Antibody Fv variants against a DUF2218 domain protein

The target is a DUF2218 domain-containing protein from Pseudomonadota.

Target sequence: MIASRGRVATPLAAAYLGRLCKHFAKKVPATWDETRGAADFPFGRCEMEATAEALLFRCAAPDAKALDRLQSVISLHVGMFTKRAPLIVAWTPGDALESH

Starting Fv, with each chain numbered sequentially: VH: EVQLQQSGPDLVKPGASVKISCKTSGYSFNKAEMHWVKQSHGKSLEWIGGIDLLYGVISYNQKFKDKATMTVDKSSSTGYMELRSLTSEDSAVYYCTRGGTIDFDRYYREYWGQGTLVTVSS VL: DIQMTQTTSSLSASLGDRVTITCSASQGIDDDLNWYQQKPDGTVKLLIYYASNLYSGVPSRFSGSGSGTDYSLTISNLEPEDIATYYCQQAEKYPRTFGGGTKLEIK

Computed backbone of the complex, before any changes:
């Protein structure tokens, strides 16, 4: 497993987390509460956390292609929250032990 | 402009199979959902199933899981639905649809094919 | 499965009338409810998505309302091209399910 972390700055993180997880749950296994969530895609797992200032992502996948696909899915959905200035997720590499 | 062009009508014998095509143009095939819907004469619409290419998942209505097989060919932007072991109960118009995968997207787009009539006769 | 019920199967109205078509779900669907128009030639078009959002290109005389299990489609100033059958559909859970339809006829 390889991992990455994502961050998008927003004061609406908790609302966006709920919207993401509700949508994901229609397609894949997903669970969430007001500040944390997780979704299990065929190509990897995404864990989410909302703070007062940011929505945080921790992604884990079997290989680089799968991780890139997972990041692309997350980035696409986040970018659609706003009309003209899409929110952009900043991704950084993570540890291979992120999946427990 | 987005277009969904379905294959033409089929007259088929009981026990045979039919494969309906749905060719798409004018949007990103790999970032959308394709769904199939049945409408028997004089009846309501029934959801058969859908493929979400962005998520890589396929979902079937349990009623159709032993009847229908949905596939895609990404290189031709074409979806297919095969119906097997046809009976008169399978005579219907079948629609393909394309839509976005995000239900909170204010720019949501959804498109329907023209329908394909399948007639099963002995 | 979530059952969608349109209790009125056929409705007659005059041009210019305000028409309301109702739809109920067997359980809450959190506004994940679409309205479709099917013309006599079989053409199907989305009118309203997510209970109340007007789809692009649909005339503003169409509107949707409701929440929980009870939803409505309203057509103001009925026009001749509104002769069609109207279906609600929930997309909250698979299998997606449709109401039985309401056929609208002009007197």
């Amino acid at each position: 497993m390889i991992a990455s972390r994502g961050r998008v700055a927003t004061p609406l993180a908790a609302a966006y987390l709920g919207r993401l997880c509700k949508h994901f749950a229609k397609k894949v296994p997903a669970t969430w509460d007001e500040t944390r969530g997780a979704a299990d895609f065929p190509f990897g797992r995404c864990e989410m956390e909302a703070t007062a200032e940011a929505l945080l992502f921790r992604c884990a996948a079997p290989d680089a292609k799968a991780l890139d696909r997972l990041q692309s899915v997350i980035s696409l959905h986040v970018g659609m929250f706003t009309k003209r200035a899409p929110l952009i997720v900043a991704w950084t590499p993570g540890d291979a032990l992120e999946s427990h | 402009e987005v277009q969904l062009q379905q294959s033409g009508p089929d007259l088929v014998k009981p026990g045979a199979s039919v494969k309906i095509s749905c060719k798409t143009s004018g949007y990103s095939f790999n970032k959308a959902e394709m769904h199939w819907v049945k409408q028997s004469h004089g009846k309501s619409l029934e959801w058969i199933g859908g493929i979400d290419l962005l998520y890589g998942v396929i979902s079937y209505n349990q009623k159709f899981k032993d009847k229908a097989t949905m596939t895609v060919d990404k290189s031709s932007s074409t979806g297919y639905m095969e119906l097997r072991s046809l009976t008169s109960e399978d005579s219907a118009v079948y629609y393909c649809t394309r839509g976005g995968t995000i239900d909170f997207d204010r720019y949501y787009r959804e498109y329907w094919g023209q329908g394909t009539l399948v007639t099963v006769s002995s | 499965d979530i059952q969608m019920t349109q209790t009125t199967s056929s409705l007659s109205a005059s041009l210019g009338d305000r028409v309301t078509i109702t739809c109920s779900a067997s359980q809450g669907i959190d506004d994940d409810l679409n309205w479709y128009q099917q013309k006599p030639d079989g053409t199907v078009k989305l009118l309203i998505y997510y209970a109340s959002n007007l789809y692009s290109g649909v005339p503003s005389r169409f509107s949707g309302s409701g929440s929980g299990t009870d939803y409505s489609l309203t057509i103001s100033n009925l026009e001749p091209e509104d002769i069609a059958t109207y279906y609600c559909q929930q997309a909250e859970k698979y299998p997606r399910t449709f109401g039985g339809g309401t056929k609208l006829e002009i007197k």

All structures and effects on binding described here are computed predictions, not measurements.

The first mutant is heavy Tyr55→Lys, in CDR-H2. The tyrosine hydrogen bonds to target His23 and His77 and rests against target Phe24, Lys27, Phe41 and His77. The substitution yields a binder predicted to grip the target less firmly than the starting design. The Fv docks differently, and the lysine reaches only target Lys27, touching it and bonding to its backbone. A flexible cation is probably a poor replacement for a ring among aromatic neighbors.

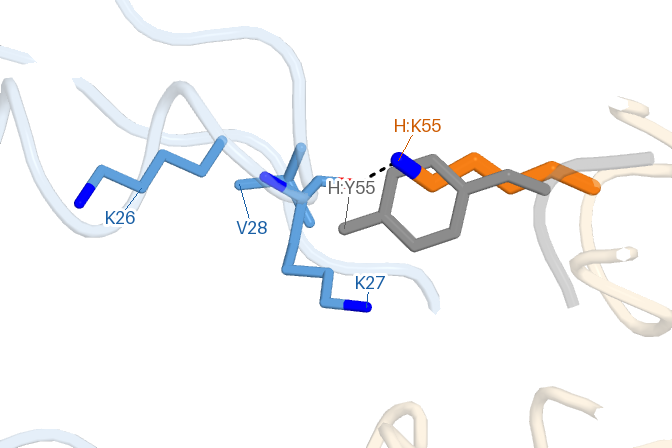
Heavy Tyr55→Lys near target Lys26, Lys27 and Val28, with the old binder overlaid on the new pose, the old side chain gray, the new one orange and target residues blue. Only one of the repeated predictions is pictured each time, with dashes for its possible hydrogen bonds; the text counts only contacts that most of the models share.

Heavy Gly99→Thr changes a CDR-H3 residue that has no steady contact with the target. Predicted binding is enhanced, and this mutant becomes the running best. The threonine also stays off the target, but heavy Thr101 gains hydrogen bonds to target Lys27 and heavy Ile102 meets target Leu76, while heavy Tyr107 leaves target Lys83. Replacing a flexible glycine may steady the loop in a more useful shape.

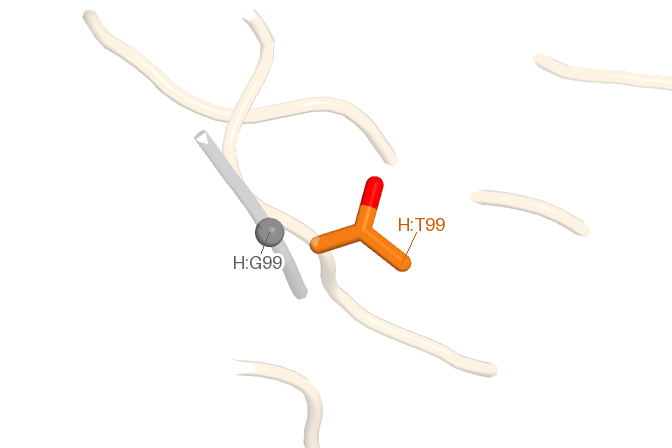
Heavy Gly99→Thr, with no target residue near enough to draw.

Heavy Arg106→Asp reverses the charge of a CDR-H3 residue lying against target Lys83, which is positive like the arginine. In the model, this variant looks like a worse binder than the running best. The aspartate still touches that lysine, but heavy Thr101 loses its hydrogen bonds to target Lys27. The arginine's influence on the rest of the loop may outweigh the local repulsion.

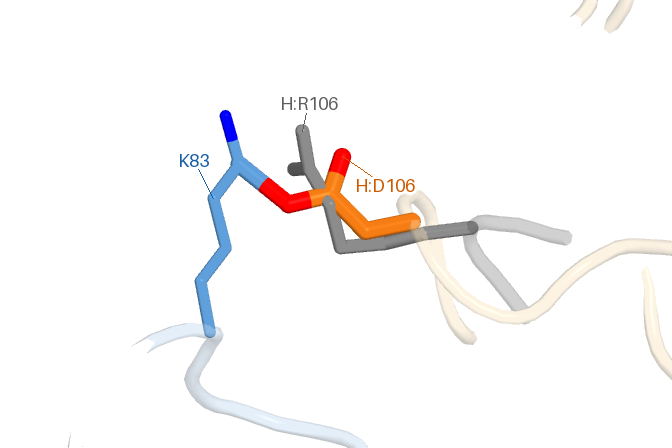
Heavy Arg106→Asp beside target Lys83.

Heavy Val57→Thr puts a hydroxyl in place of a methyl group where CDR-H2 rests on target Pro42. The modeled complex suggests that this loosens binding relative to the running best. The threonine keeps the proline contact, so the contacts alone do not explain the loss, though a nonpolar partner may suit the proline ring better.

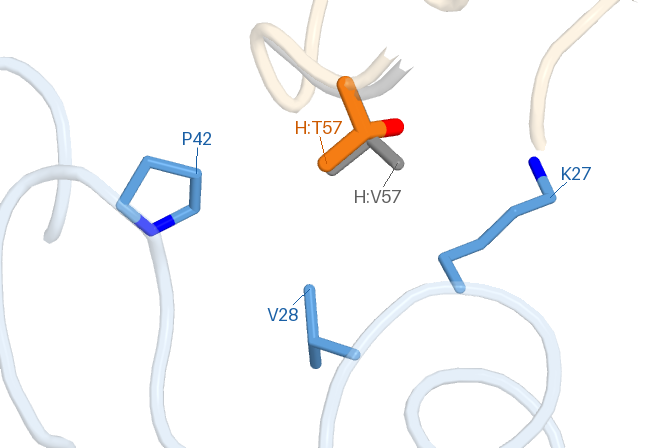
Heavy Val57→Thr with target Lys27, Val28 and Pro42.

Heavy Arg106→Asn replaces the arginine next to target Lys83 with a shorter, neutral residue. What it produces is weaker predicted binding than the running best. The asparagine only grazes target Met80, Thr82 and Lys83, and heavy Thr101 loses its hydrogen bonds to target His23 and Lys27. As with aspartate, the effect spreads along CDR-H3, suggesting that the arginine helps position the loop.

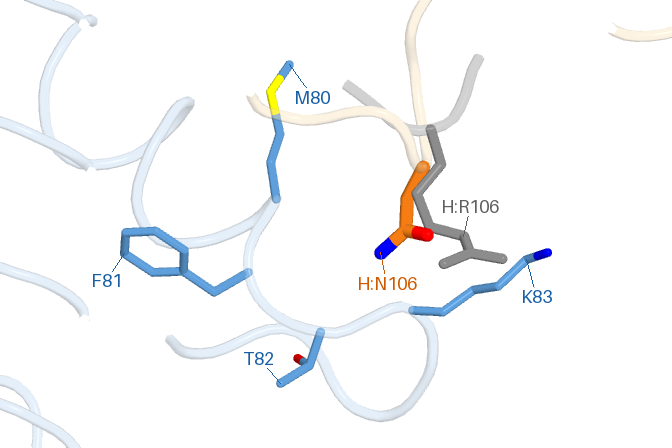
Heavy Arg106→Asn with target Met80, Phe81, Thr82 and Lys83.

Heavy Thr101→Ser removes a methyl group from a CDR-H3 residue whose backbone hydrogen bonds to target His23 and Lys27, and whose side chain also bonds to that lysine. Following this substitution, the Fv is predicted to bind much more strongly, and the serine joins heavy Thr99 in the running best. The hydrogen bonds are unchanged and do not account for the gain. Possibly the smaller side chain makes them with less crowding.

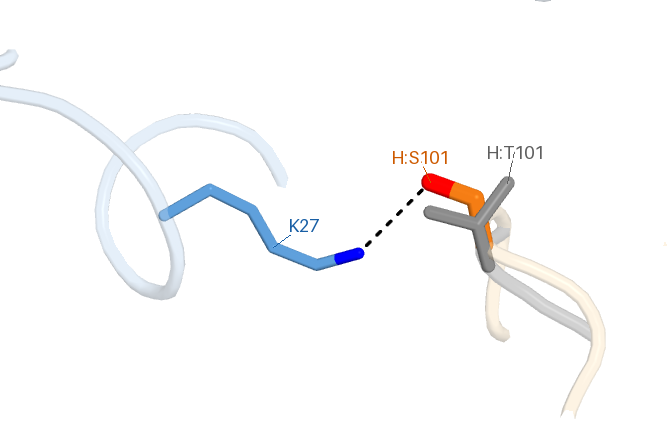
Heavy Thr101→Ser beside target Lys27.

Heavy Phe104→Gly removes a CDR-H3 ring that lies against target Arg19, His23, His77, Met80 and Phe81. It yields a binder expected to grip the target far less firmly than the running best. The glycine makes no lasting contact, heavy Ser101 loses hydrogen bonds, and heavy Ile102 parts from target His77. New contacts elsewhere, including a backbone hydrogen bond from light Ala91 to target Lys26, do not compensate. The ring probably anchors the loop on the target's helices.

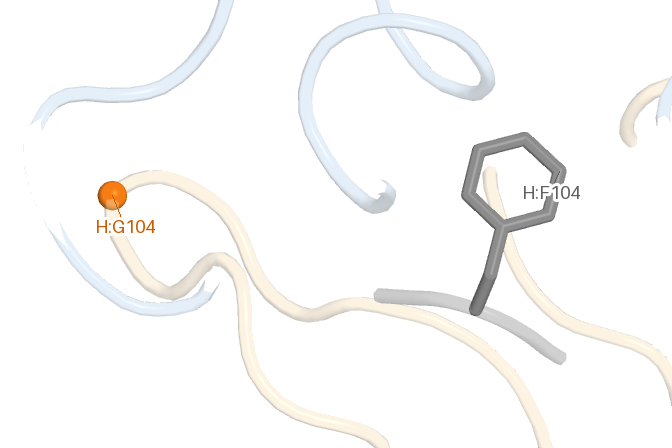
Heavy Phe104→Gly, with the old binder overlaid on the new pose and no target residue close enough to show.

In the heavy Leu53→Met mutant, the altered CDR-H2 residue is one that hydrogen bonds to target Arg69 through its backbone. Predicted binding is essentially preserved, and the running best keeps its leucine. Methionine makes the same bond, which likely depends little on the side chain.

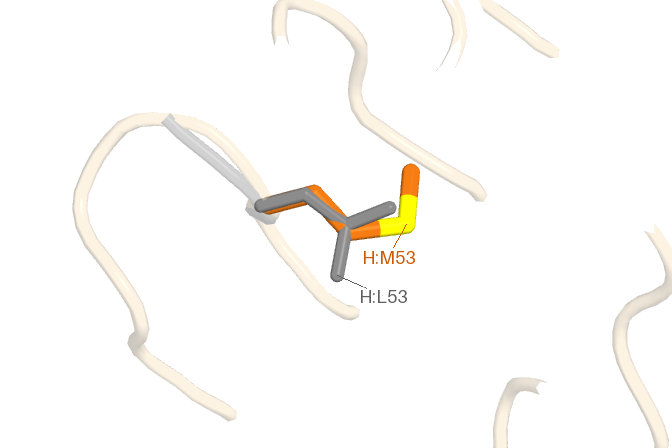
Heavy Leu53→Met, with no target residue within drawing range.

Heavy Val57→Arg places a long, positive side chain at the contact with target Pro42. The modeled variant looks like a much worse binder than the running best. The pose shifts as the arginine leaves the proline and bonds to the backbone of target Lys26 and Lys27. Heavy Asp52 loses its salt bridge to target Lys27, and heavy Leu53 and Leu54 lose their backbone bonds to target Arg69. This spot seems to suit a compact, nonpolar residue.

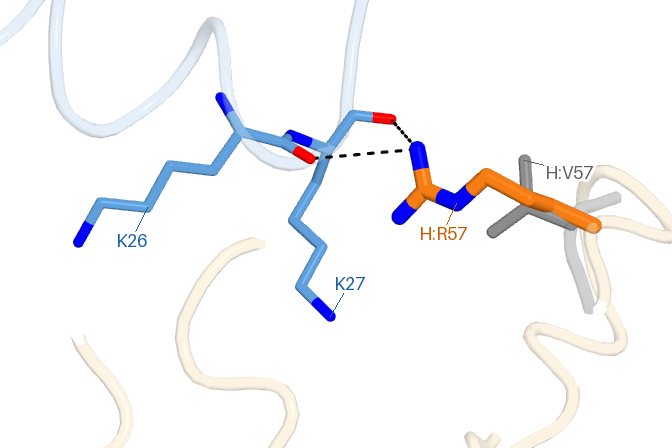
Heavy Val57→Arg near target Lys26 and Lys27, with the old binder overlaid on the new pose.

Heavy Arg106→Gly removes a side chain that now bonds to the backbone of target Phe81 as well as touching target Lys83. The modeling suggests that this greatly loosens binding relative to the running best. The mutant cannot be placed reliably on the target, so its contacts are unknown. Losing the arginine's reach while adding backbone freedom may unsettle CDR-H3.

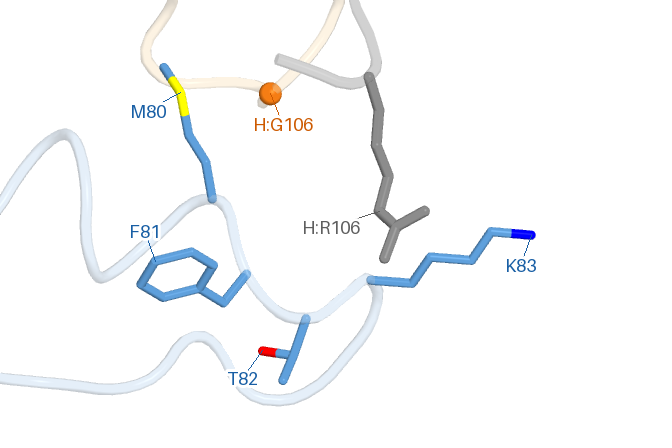
Heavy Arg106→Gly, overlaid on the earlier design's pose, with target Met80, Phe81, Thr82 and Lys83.

Heavy Asp103→Pro replaces a CDR-H3 aspartate that forms salt bridges with target Arg19 and Lys26 and both touches and hydrogen bonds to target His23. The predicted result is much weaker binding than the running best. Proline still touches the histidine but makes none of the polar bonds, and neighboring heavy Ser101 and Phe104 also lose contacts. A new salt bridge from light Glu92 to target Lys22 does not offset this. The basic patch probably favors an acid here, and proline may also distort the loop.

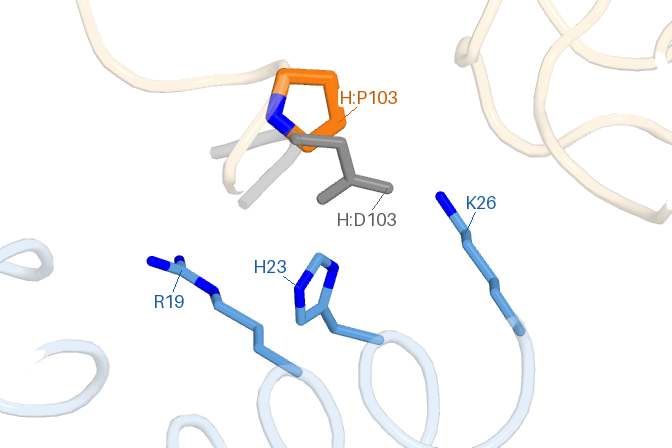
Heavy Asp103→Pro with target Arg19, His23 and Lys26.

Heavy Ile102→Asp introduces a charge where CDR-H3 sits against target Leu76, His77 and Met80. Following the substitution, the Fv is predicted to bind far more weakly than the running best. The aspartate hydrogen bonds to target His23 and His77 and still touches target Met80, but it leaves target Leu76, and heavy Ser101 loses its side-chain bond to target Lys27. The new bonds probably cannot repay the cost of burying a charge on a largely hydrophobic surface.

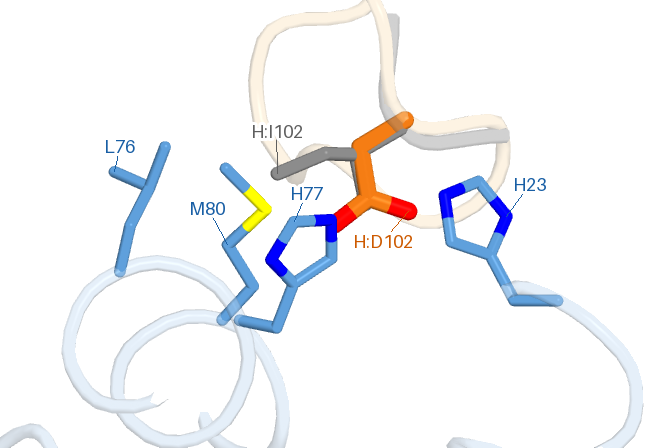
Heavy Ile102→Asp with target His23, Leu76, His77 and Met80.

Heavy Tyr55→Met puts a flexible, nonpolar chain in place of the tyrosine that bonds to target His23 and His77 and nestles among target Phe24, Lys27 and Phe41. It yields a binder computed to hold the target much less firmly than the running best. Methionine keeps similar packing and adds target Val28, but the histidine bonds disappear, as do the hydrogen bonds of heavy Ser101. Filling the pocket appears insufficient without tyrosine's rigid ring and hydroxyl.

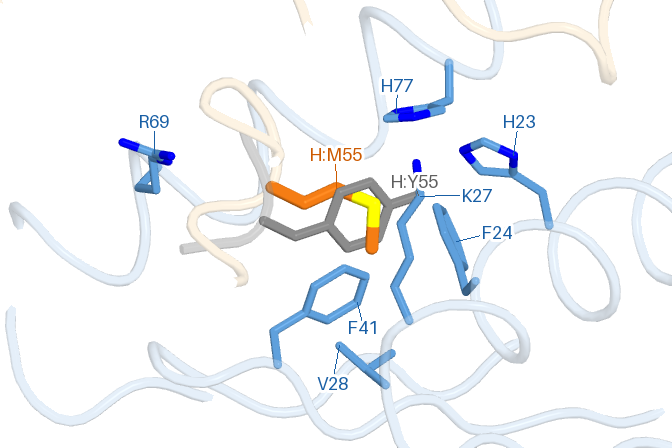
Heavy Tyr55→Met among target residues including His23, Phe24, Lys27, Val28, Phe41 and His77.

The heavy Ala32→Ile mutant enlarges a CDR-H1 residue that makes no consistent contact with the target. Modeled binding is enhanced, and the substitution is carried into the running best. The isoleucine does not engage the target either, and heavy Phe104 loses touch with target Arg19, so the contacts leave the gain unexplained. Better packing within the antibody, supporting the binding loops, is one possibility.

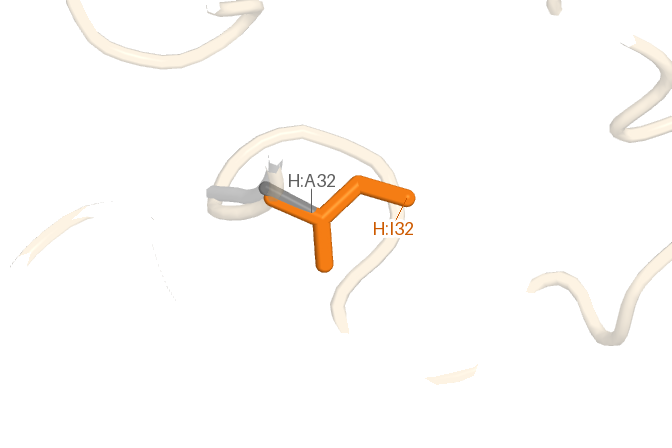
Heavy Ala32→Ile, with no target residue close enough to appear.

Heavy Ser101→Gln lengthens the residue that bonds to target His23 and Lys27 through its backbone, and to that lysine through its hydroxyl. In the prediction, this variant looks like a worse binder than the running best. Glutamine reaches both partners with its side chain, but the backbone bonds are gone. Despite some new contacts elsewhere, heavy Ile102 comes away from target Leu76 and His77, and heavy Lys31 from target Leu76. The longer side chain may push this stretch of the loop out of place.

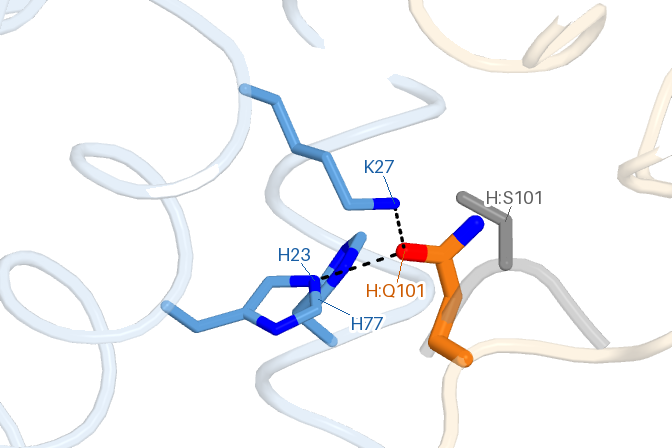
Heavy Ser101→Gln with target His23, Lys27 and His77.

Heavy Leu54→Trp enlarges a CDR-H2 residue that touches target Val73 and Leu76 and bonds through its backbone to target Arg69. The modeled complex suggests much looser binding than with the running best. Tryptophan keeps those contacts and adds target His77, while heavy Leu53 loses its backbone bond to target Arg69. The contacts only partly explain so large a drop, but the bulky ring may keep the loop from seating well.

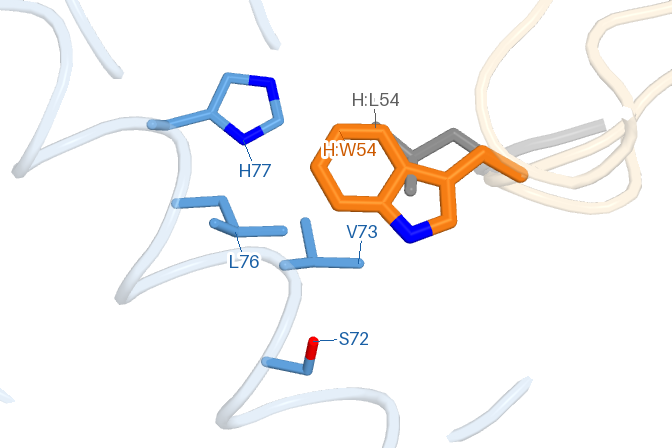
Heavy Leu54→Trp with target Ser72, Val73, Leu76 and His77.

Heavy Val57→Lys exchanges the valine on target Pro42 for a flexible cation. What it produces in the model is far weaker binding than the running best. The lysine loses the proline contact and only brushes target Lys27, whose like charge may repel it. Together with threonine and arginine, it points to a preference for a small hydrophobic side chain here.

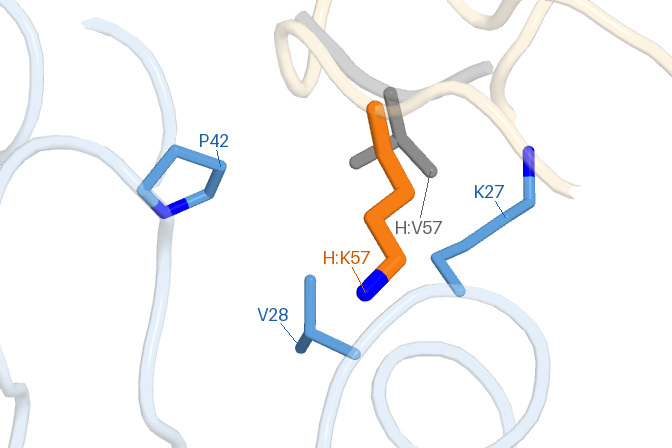
Heavy Val57→Lys with target Lys27, Val28 and Pro42.

Heavy Ser101→Asp puts an acid in place of the serine bonded to target His23 and Lys27. Following this change, the Fv is expected to bind more weakly than the running best. The aspartate forms no salt bridge with target Lys27 and instead hydrogen bonds to target His23 and His77. As with glutamine, the backbone bonds vanish and heavy Ile102 leaves target Leu76 and His77. This position seems best served by a very small hydroxyl-bearing residue.

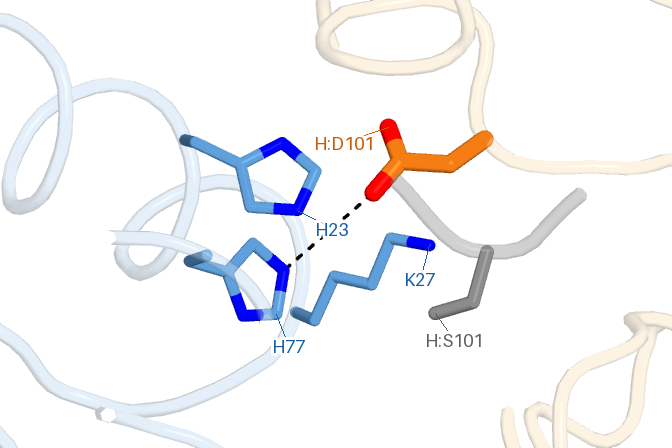
Heavy Ser101→Asp with target His23, Lys27 and His77.

The best design overall carries heavy Ala32→Ile, Gly99→Thr and Thr101→Ser, with the light chain unchanged. It is predicted to bind far better than the starting Fv, and its interface is modeled with confidence.

Final sequence: VH: EVQLQQSGPDLVKPGASVKISCKTSGYSFNKIEMHWVKQSHGKSLEWIGGIDLLYGVISYNQKFKDKATMTVDKSSSTGYMELRSLTSEDSAVYYCTRTGSIDFDRYYREYWGQGTLVTVSS VL: DIQMTQTTSSLSASLGDRVTITCSASQGIDDDLNWYQQKPDGTVKLLIYYASNLYSGVPSRFSGSGSGTDYSLTISNLEPEDIATYYCQQAEKYPRTFGGGTKLEIK

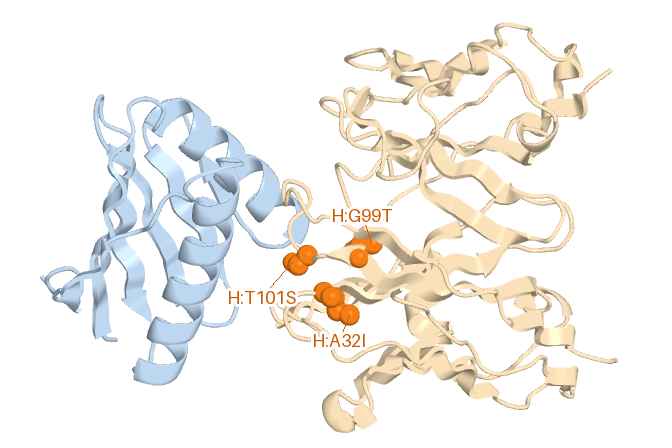
The whole final complex, with the target pale blue, the binder pale orange and the side chains that differ from the start as orange spheres.

Against this target, the predictions favor an aromatic and hydrophobic core. Heavy Tyr55 sits by target Phe24 and Phe41 and hydrogen bonds to target His77, while heavy Ile102 and Phe104 together cover the helical surface formed by target His23, Leu76, His77, Met80 and Phe81. Alongside them, modestly sized aliphatic residues do best, with heavy Leu54 on target Val73 and Leu76 and heavy Val57 on target Pro42.

Around that core, the modeled interface pairs acids with the target's lysines. Heavy Glu33 and Asp52 meet target Lys27, heavy Asp103 and light Asp32 meet target Lys26, and light Asp30 meets target Lys22, although of these acids only heavy Asp103 is tested by substitution. The predictions also favor serine at heavy 101, arginine at heavy 106 despite the nearby target Lys83, and threonine at heavy 99 and isoleucine at heavy 32, both of which probably act by supporting the loops. Heavy 53 binds through its backbone and accepts either leucine or methionine.

The predictions argue against removing the rings at heavy 55 and 104 or the acid at heavy 103, putting a polar or charged residue at heavy 57 or an acid at heavy 102, enlarging heavy 54 or 101, and shortening heavy 106. In these models, a new hydrogen bond or an apparently better charge match is a poor trade when it disturbs the contacts the loops already make.